The target was bacterial Endonuclease V: MNLLKEKILAIDVHYKESYAKTVGVLFHWDSESPIDIKSVNISEVKEYIPGQFYKRELPCILKLLEQIDVKTLDIIIVDGHVYINNERELGLGGHLYESLRGTIPIIGVAKKSFYNTEKVTQPLYRGKSKNPLFISSIGINTAIAMKKVEQMKGKYRIPDILKILDTKTKEN

The starting nanobody, numbered sequentially along its chain, was: EVQLVESGGGLVQAGGSLRLSCAASGSLSIYRRAGWYRQAPGKQRVVVASIRKNGVTSYSNSVKGRFTISRDNAKNTVYLQMNSLKPEDTAVYYCWLRKVGEDDYWGQGTQVTVSS

The two are predicted to dock like this:
């Protein structure tokens, strides 16, 4: 048991014809592979509403969290933004943070930015990629969050752990 | 910039008890984790116990059931109650505090010596 290591959960959702597959990978910052992987399929997925992306995805994430002892988590990473504009309107990550009553810091790791977000995100270049990841956070300083994501294992733009997560969510 | 001062160490016979205290110079409530580690002569430092801001505790196997960690945010103090002490528990005990994603802040340590 490593009492000193931070415990991080990264979560992603992939929508299929008749259900949403939600996967969470548990890891430590220095891990090359997940410590544990949890998943859930959700058959009654809400309709997508433009501009309200989180309303479809957040319930899926919360359902997965029922399988996890969230009191032992130090950070949750989501594929998306904490804020969707410089006025700090909440995105998926911000709504998750509020659903958890601010008890767990959230890092948003997104592949694309929204217009008017330069004050709430930081671009992170990894490997030799010309395309950055966009890092946002709540409950943890964003510069620190960016440094942690930068230091994750992997030689490409997407850290190895997050690539594993993406693959698992797209599997049957 | 937080300063940590450990106290409560000393000499005790095997089977005895000690209570260590770690006073923080600032608010304890901003730290998500706190804990104790120890270093015996000629050995590497090892984590003994940790406690999260939400009260969740963890212990190394060598002290589980004998040691109890607690924190008092109102007094900005972390405690380690050590019962059923053994000569193997002889070490310098260090308090630490952690903000999420940051390096630990460390105390100067307090000596615990358990005689047979």
């Amino acid at each position: 048991m490593n009492l000193l290591k931070e415990k991080i959960l990264a979560i992603d959702v992939h929508y299929k014809e008749s259900y949403a597959k939600t996967v969470g990978v548990l890891f430590h910052w220095d891990s090359e592979s997940p410590i544990d992987i949890k998943s859930v399929n959700i058959s009654e997925v809400k309709e997508y509403i433009p501009g309200q992306f989180y309303k479809r995805e957040l319930p899926c994430i919360l359902k997965l969290l029922e399988q996890i002892d969230v009191k032992t988590l130090d950070i949750i990473i989501v594929d998306g933004h904490v804020y969707i504009n410089n006025e700090r309107e909440l995105g998926l990550g911000g709504h998750l943070y509020e659903s958890l009553r601010g008890t767990i810091p959230i890092i948003g790791v997104a592949k694309k930015s929204f217009y008017n977000t330069e004050k709430v995100t930081q671009p992170l270049y990894r490997g030799k990629s010309k395309n950055p990841l966009f890092i946002s956070s709540i409950g943890i300083n964003t510069a620190i969050a960016m440094k942690k994501v930068e230091q994750m294992k992997g030689k490409y733009r997407i850290p190895d752990i997050l690539k594993i997560l993406d693959t698992k969510t797209k599997e049957n | 910039e937080v300063q940590l001062v450990e106290s409560g160490g000393g000499l005790v016979q095997a089977g005895g008890s000690l209570r260590l205290s770690c006073a923080a110079s600032g608010s304890l409530s901003i730290y998500r984790r706190a804990g104790w580690y120890r270093q015996a002569p000629g050995k590497q430092r090892v984590v003994v116990a940790s406690i999260r801001k939400n009260g969740v505790t963890s212990y190394s196997n060598s002290v589980k059931g004998r040691f109890t960690i607690s924190r008092d945010n109102a007094k900005n103090t972390v405690y380690l109650q050590m019962n059923s002490l053994k000569p193997e528990d002889t070490a310098v005990y260090y308090c630490w505090l952690r903000k999420v994603g940051e390096d630990d802040y460390w105390g100067q340590g307090t000596q615990v010596t358990v005689s047979s």

All structures and binding outcomes described here came from computational prediction, not from measurement.

R32G, in the binder's CDR1, was predicted to improve binding over the starting design. Arg32 had hydrogen-bonded to the backbone of target Leu73 and Thr103 and rested against Pro105. Glycine made no lasting contact, and binder Val100 also lost touch with target Ile140. These losses did not explain the gain, although removing a bulky side chain may have let the loop settle more comfortably. This candidate became the current lead.

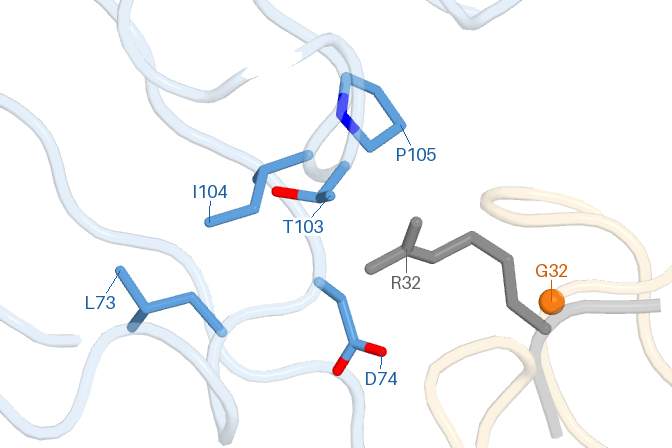
R32G near target Leu73, Thr103 and Pro105, with the old side chain in gray, the new one in orange and target residues in blue. The close-ups each come from a single predicted structure, whose polar contacts are dashed; some don't hold up in repeat predictions, and the text doesn't count them.

As far as binding the target went, V56T in CDR2 was predicted to be neutral. Threonine, similar in shape to valine, lay against target Lys71 just as valine had, and its hydroxyl found no partner on the target. Binder Arg33 lost a hydrogen bond to the backbone of target Lys5. The lead kept valine.

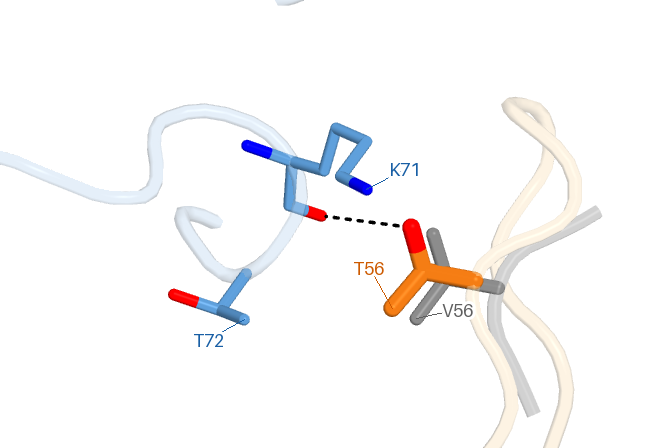
V56T beside target Lys71 and Thr72.

Our calculations indicated that W96Y, in CDR3, disfavored complex formation. Trp96 had packed against Leu4 in the target's N-terminal loop, whereas the tyrosine candidate could not be placed reliably on the target. The smaller, more polar ring probably covered the leucine less well than the broad indole, and tryptophan stayed.

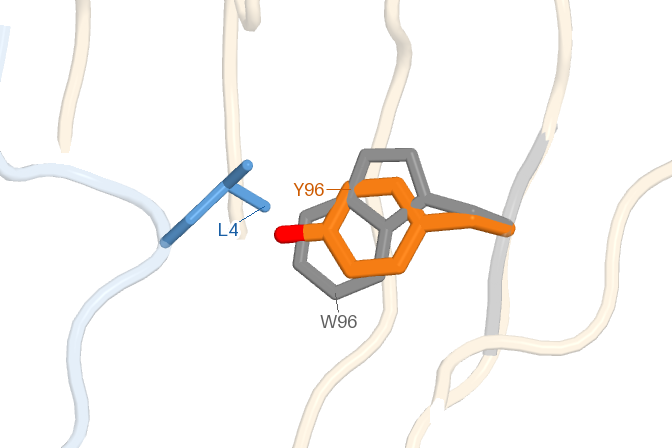
W96Y beside target Leu4.

With R52Y, in CDR2, predicted binding deteriorated sharply versus the current lead. Arg52 had formed a salt bridge with target Asp74, leaned on Thr72 and hydrogen-bonded to that residue's backbone. The tyrosine candidate yielded no dependable complex, so it was unclear whether the cost came from losing arginine or from accommodating tyrosine. It was discarded.

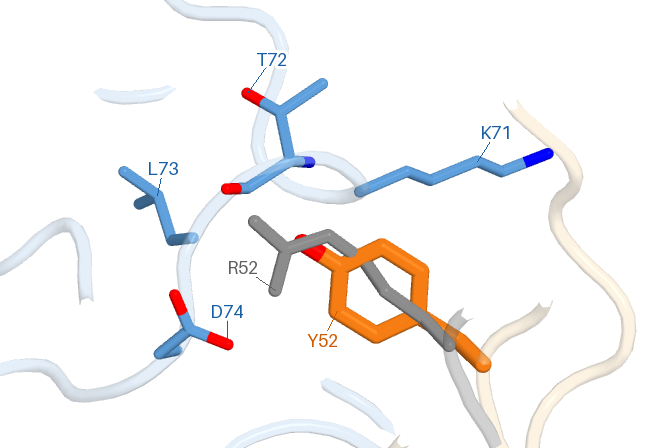
R52Y beside target Lys71, Thr72, Leu73 and Asp74.

For target binding, R52E+N54S in CDR2 was predicted to be strongly detrimental. Besides removing the Arg52 contacts, it replaced Asn54, which had hydrogen-bonded to the backbone of target Lys71. No convincing binding arrangement emerged. Glutamate may have been repelled by Asp74, and serine may have been too short to reach Lys71, but their effects could not be separated. Neither was kept.

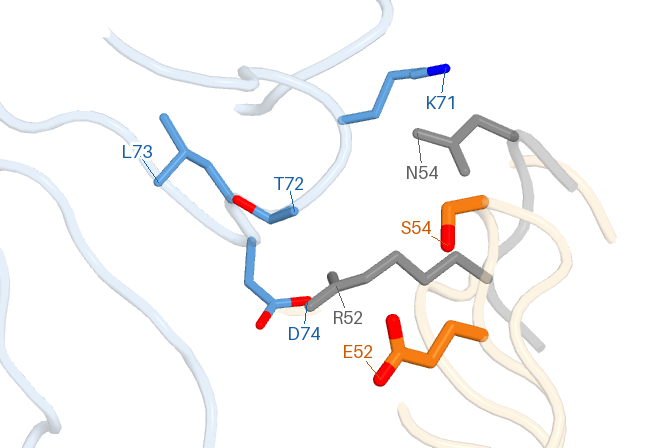
R52E+N54S beside target Lys71, Thr72 and Asp74.

The calculations indicated that S50I, also in CDR2, strongly disfavored complex formation. Ser50 had only grazed target Leu3, yet with isoleucine the complex could not be modelled with confidence. A larger, branched side chain may have crowded the target or neighboring binder residues, so serine's light contact did not necessarily mean there was room to fill. Serine remained.

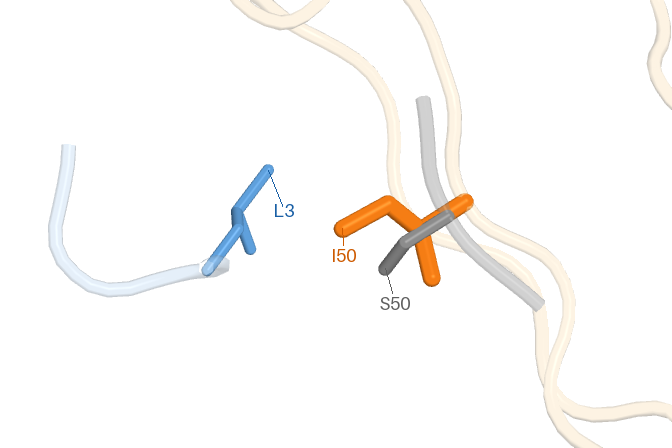
S50I beside target Leu3.

V56H+G101A, spanning CDR2 and CDR3, improved predicted binding over the current lead. Where valine had touched only target Lys71, histidine covered both Lys71 and Thr72. Ala101 preserved glycine's backbone hydrogen bond to target Glu6 and added a contact with Lys148, on a helix. Binder Asn54 also settled against Lys71, while Arg98 stopped packing against Leu4. Both substitutions plausibly improved the fit, though neither could be credited alone, and both entered the lead.

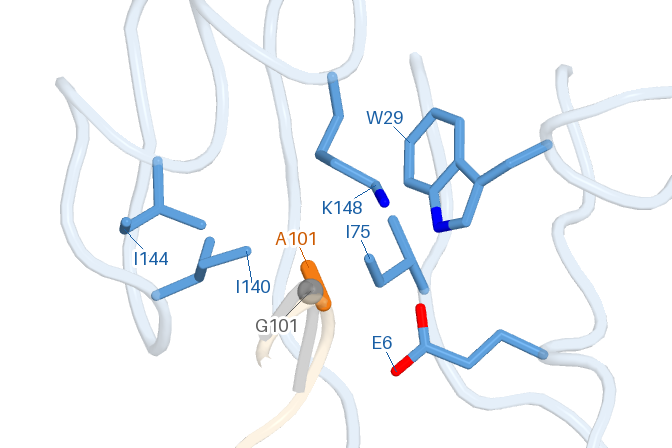
G101A with target Glu6, Ile144 and Lys148 among the surrounding residues.

In terms of target binding, S58A in CDR2 was computed to be neutral. Serine and alanine each just brushed target Leu3, suggesting that the hydroxyl contributed little at this edge of the interface. The lead was unchanged.

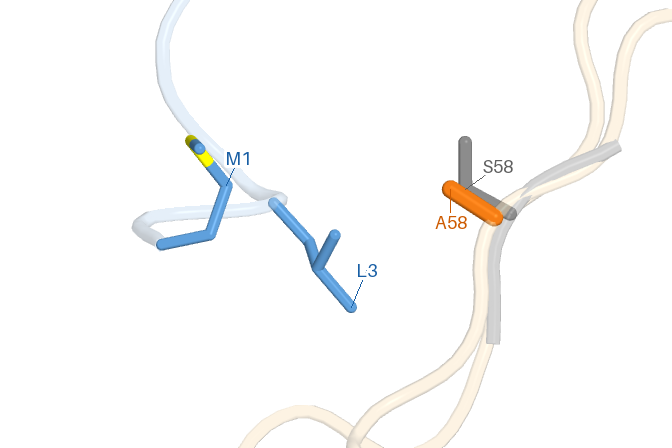
S58A near target Met1 and Leu3.

Our calculations indicated that N54R disfavored complex formation. Asn54 had both rested against target Lys71 and hydrogen-bonded to its backbone. Arginine kept the packing but lost that bond, reaching instead to Thr103 and Ile104 and hydrogen-bonding to Thr103. Binder Arg52 also gained packing against Asp74. The new contacts apparently did not repay the loss of a short, well-placed hydrogen bond, and asparagine was retained.

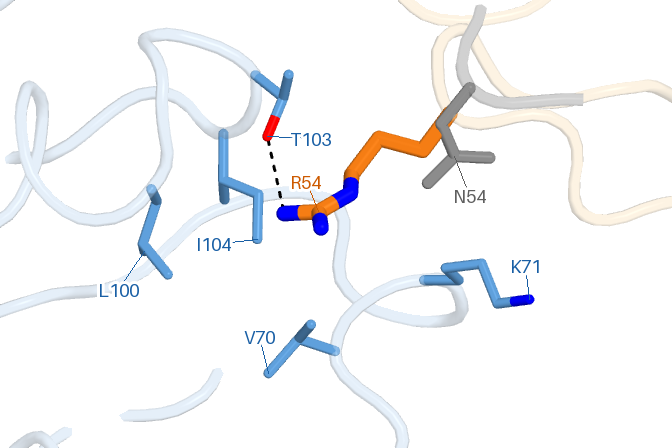
N54R near target Lys71, Thr103 and Ile104.

With Y59F, in CDR2, predicted binding held steady versus the current lead. Either ring made only marginal contact with target Leu3, so the tyrosine hydroxyl appeared to matter little to the interface. The substitution was not carried forward.

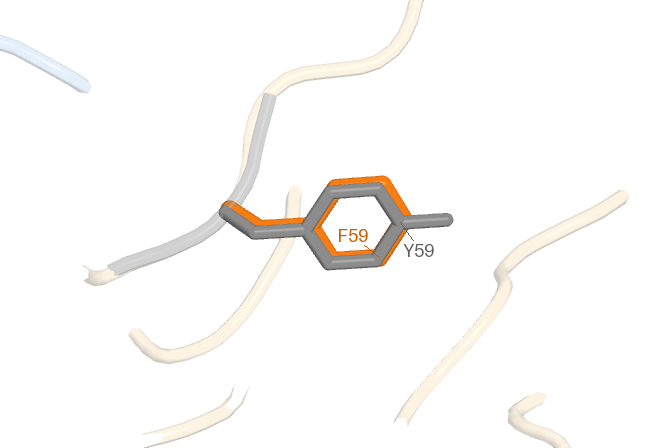
Y59F, with no target residue close enough to be drawn.

As for binding the target, R52F was predicted to be beneficial. Phenylalanine kept the packing against target Thr72 while giving up arginine's backbone hydrogen bond and its salt bridge with Asp74. Contacts also shifted along the target's N-terminus. Binder Arg33 lost its bonds to the backbone of Leu3 and Lys5, and Val47 left Leu3. In exchange, framework Tyr37 packed against Leu3 and hydrogen-bonded to the Leu4 backbone, and Arg45 met Met1.

The salt bridge was therefore dispensable in this model, and the gain may have come from the new framework contacts. The contrast with R52Y could have reflected tyrosine's hydroxyl, which is costly to bury, or the substitutions acquired since then at positions 56 and 101. This candidate became the current lead.

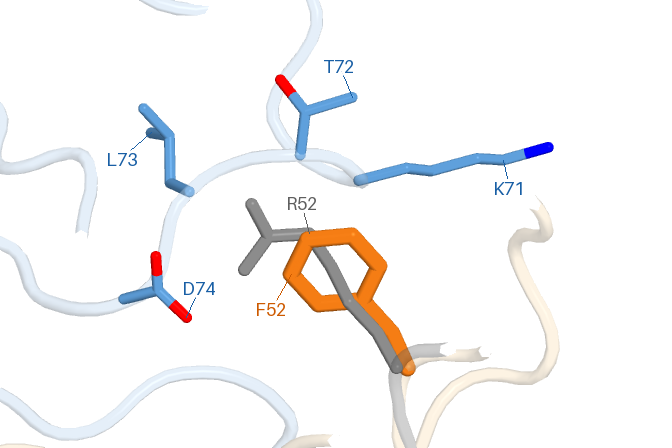
R52F beside target Lys71, Thr72 and Asp74.

The calculations indicated that F52Y+N54Q disfavored complex formation. Tyr52 still lay against target Thr72 and added a hydrogen bond to its backbone, while binder Arg45 gained a backbone-to-backbone bond with target Asn2. Gln54, however, lost the bond to Lys71 and touched Thr103 instead. This echoed N54R and suggested that a longer side chain overshot its partner, though tyrosine may have shared the blame. Both were dropped.

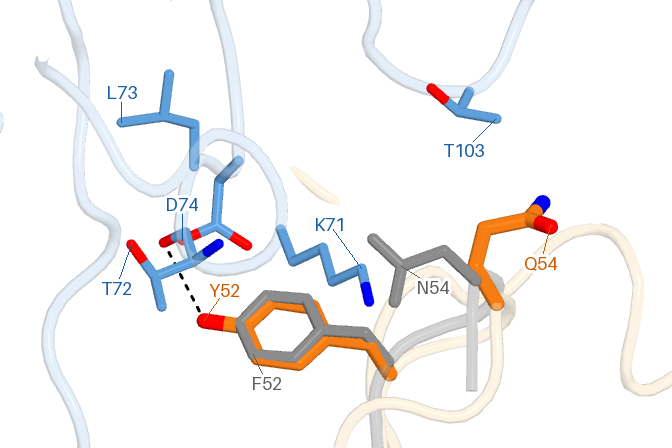
F52Y+N54Q near target Lys71, Thr72 and Thr103.

With R98K, in CDR3, predicted binding deteriorated versus the current lead. Lysine kept the positive charge and the contact with target Glu6, but lost arginine's hydrogen bond to the Leu4 backbone. A salt bridge between binder Arg33 and target Asp74 appeared without making up the difference. The reach and geometry of the guanidinium group seemed to matter beyond charge alone, and arginine stayed.

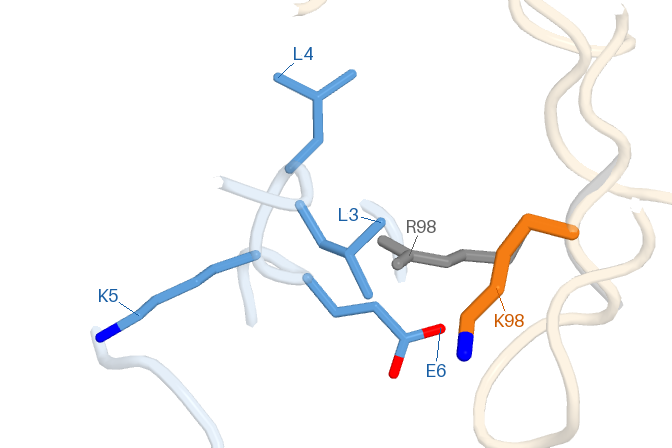
R98K beside target Leu3, Leu4, Lys5 and Glu6.

As far as binding went, V100I in CDR3 was predicted to be neutral. Both side chains packed against target Asp74 and the strand residue Ile75. The extra carbon was tolerated but reached no new partner, so the lead kept valine.

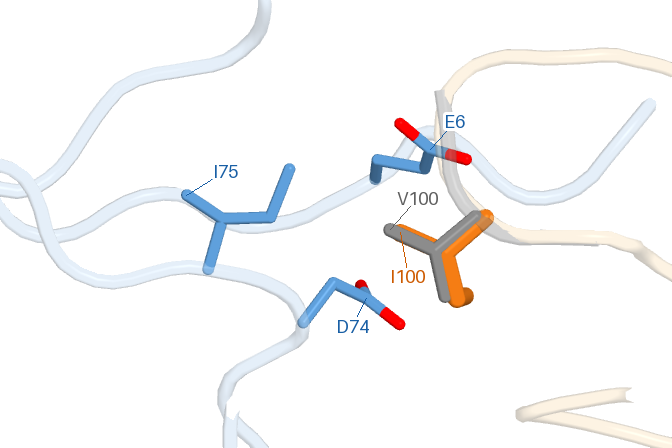
V100I beside target Glu6, Asp74 and Ile75.

Our calculations indicated that H56Q strongly disfavored complex formation. Histidine had covered target Lys71 and Thr72, whereas glutamine only skimmed Thr103. Binder Phe52 picked up Lys71, but Asn54 lost its bond to that residue, and both Val47 and Trp96 came away from Leu4. Such distant losses suggested that the whole binder had shifted. Since valine and threonine had also held Lys71, a compact or ring-shaped side chain seemed to suit this position better than a flexible amide. Histidine was retained.

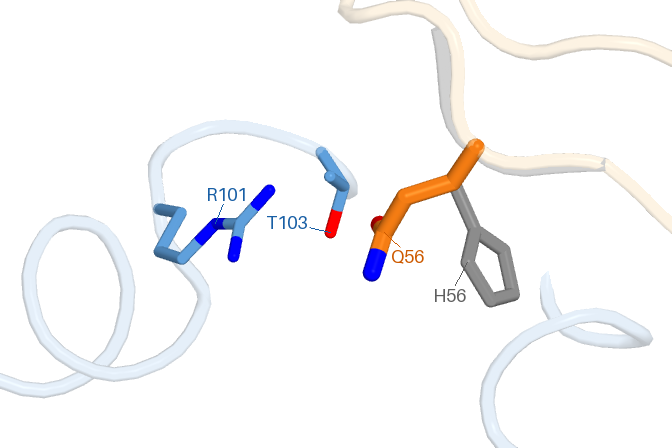
H56Q near target Arg101 and Thr103, with the old binder laid onto the new pose.

With A101R, predicted binding fell far below that of the current lead. Ala101 had fitted against target Lys148 while its backbone bonded to Glu6, and the arginine candidate produced no trustworthy complex. A position that had accepted glycine and alanine probably lacked room for arginine, whose charge may also have been repelled by Lys148. Alanine stayed.

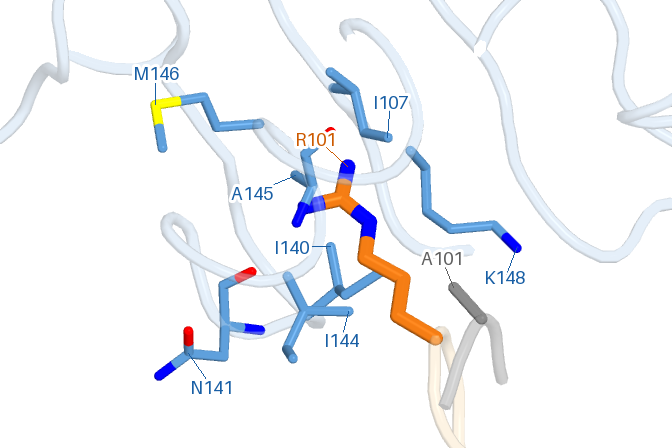
A101R near target Ile140, Ile144 and Lys148, with the variant laid onto the earlier design's pose.

The best design overall carried R32G+R52F+V56H+G101A. It had a confidently modelled interface and was predicted to bind far better than the starting nanobody. Its sequence was: EVQLVESGGGLVQAGGSLRLSCAASGSLSIYGRAGWYRQAPGKQRVVVASIFKNGHTSYSNSVKGRFTISRDNAKNTVYLQMNSLKPEDTAVYYCWLRKVAEDDYWGQGTQVTVSS

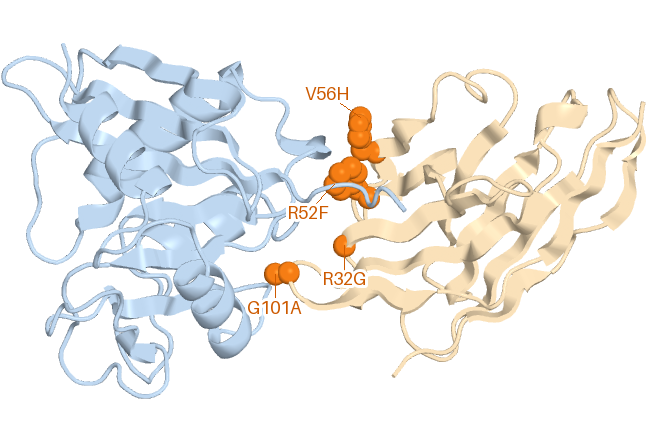
The whole final complex, with the target in pale blue, the binder in pale orange and side chains that differ from the start as orange spheres.

Taken together, the predictions favored a binder that gripped the target's N-terminal loop through both hydrophobic packing and backbone hydrogen bonds. Binder Val47 and Trp96 covered target Leu4, Tyr37 and Trp106 met Leu3, and Arg45 and Trp106 met Met1, while Tyr37 and Arg98 bonded to the Leu4 backbone. The large indole at position 96 and the guanidinium at 98 were preferred over their closest substitutes.

At the helical target residues Lys71 and Thr72, the predictions favored a nonpolar ring at binder position 52, the short amide of asparagine at 54 and histidine at 56. In CDR3, valine or isoleucine at 100 suited target Asp74 and Ile75, and a small residue at 101 fitted beside Lys148 while bonding to Glu6 through its backbone. Binder Glu102 rested against target Ile144, though it was never varied. Position 32 did better with glycine than with arginine, and the conservative changes at 58 and 59 made little difference.

The predictions argued against added bulk at binder positions 50 and 101, longer side chains at 54 and glutamine at 56, and no candidate with tyrosine or glutamate at 52 fared well. Extra contacts or a salt bridge to target Asp74 did not by themselves improve predicted binding, which appeared to depend more on a close fit around Leu4, Lys71 and Thr72.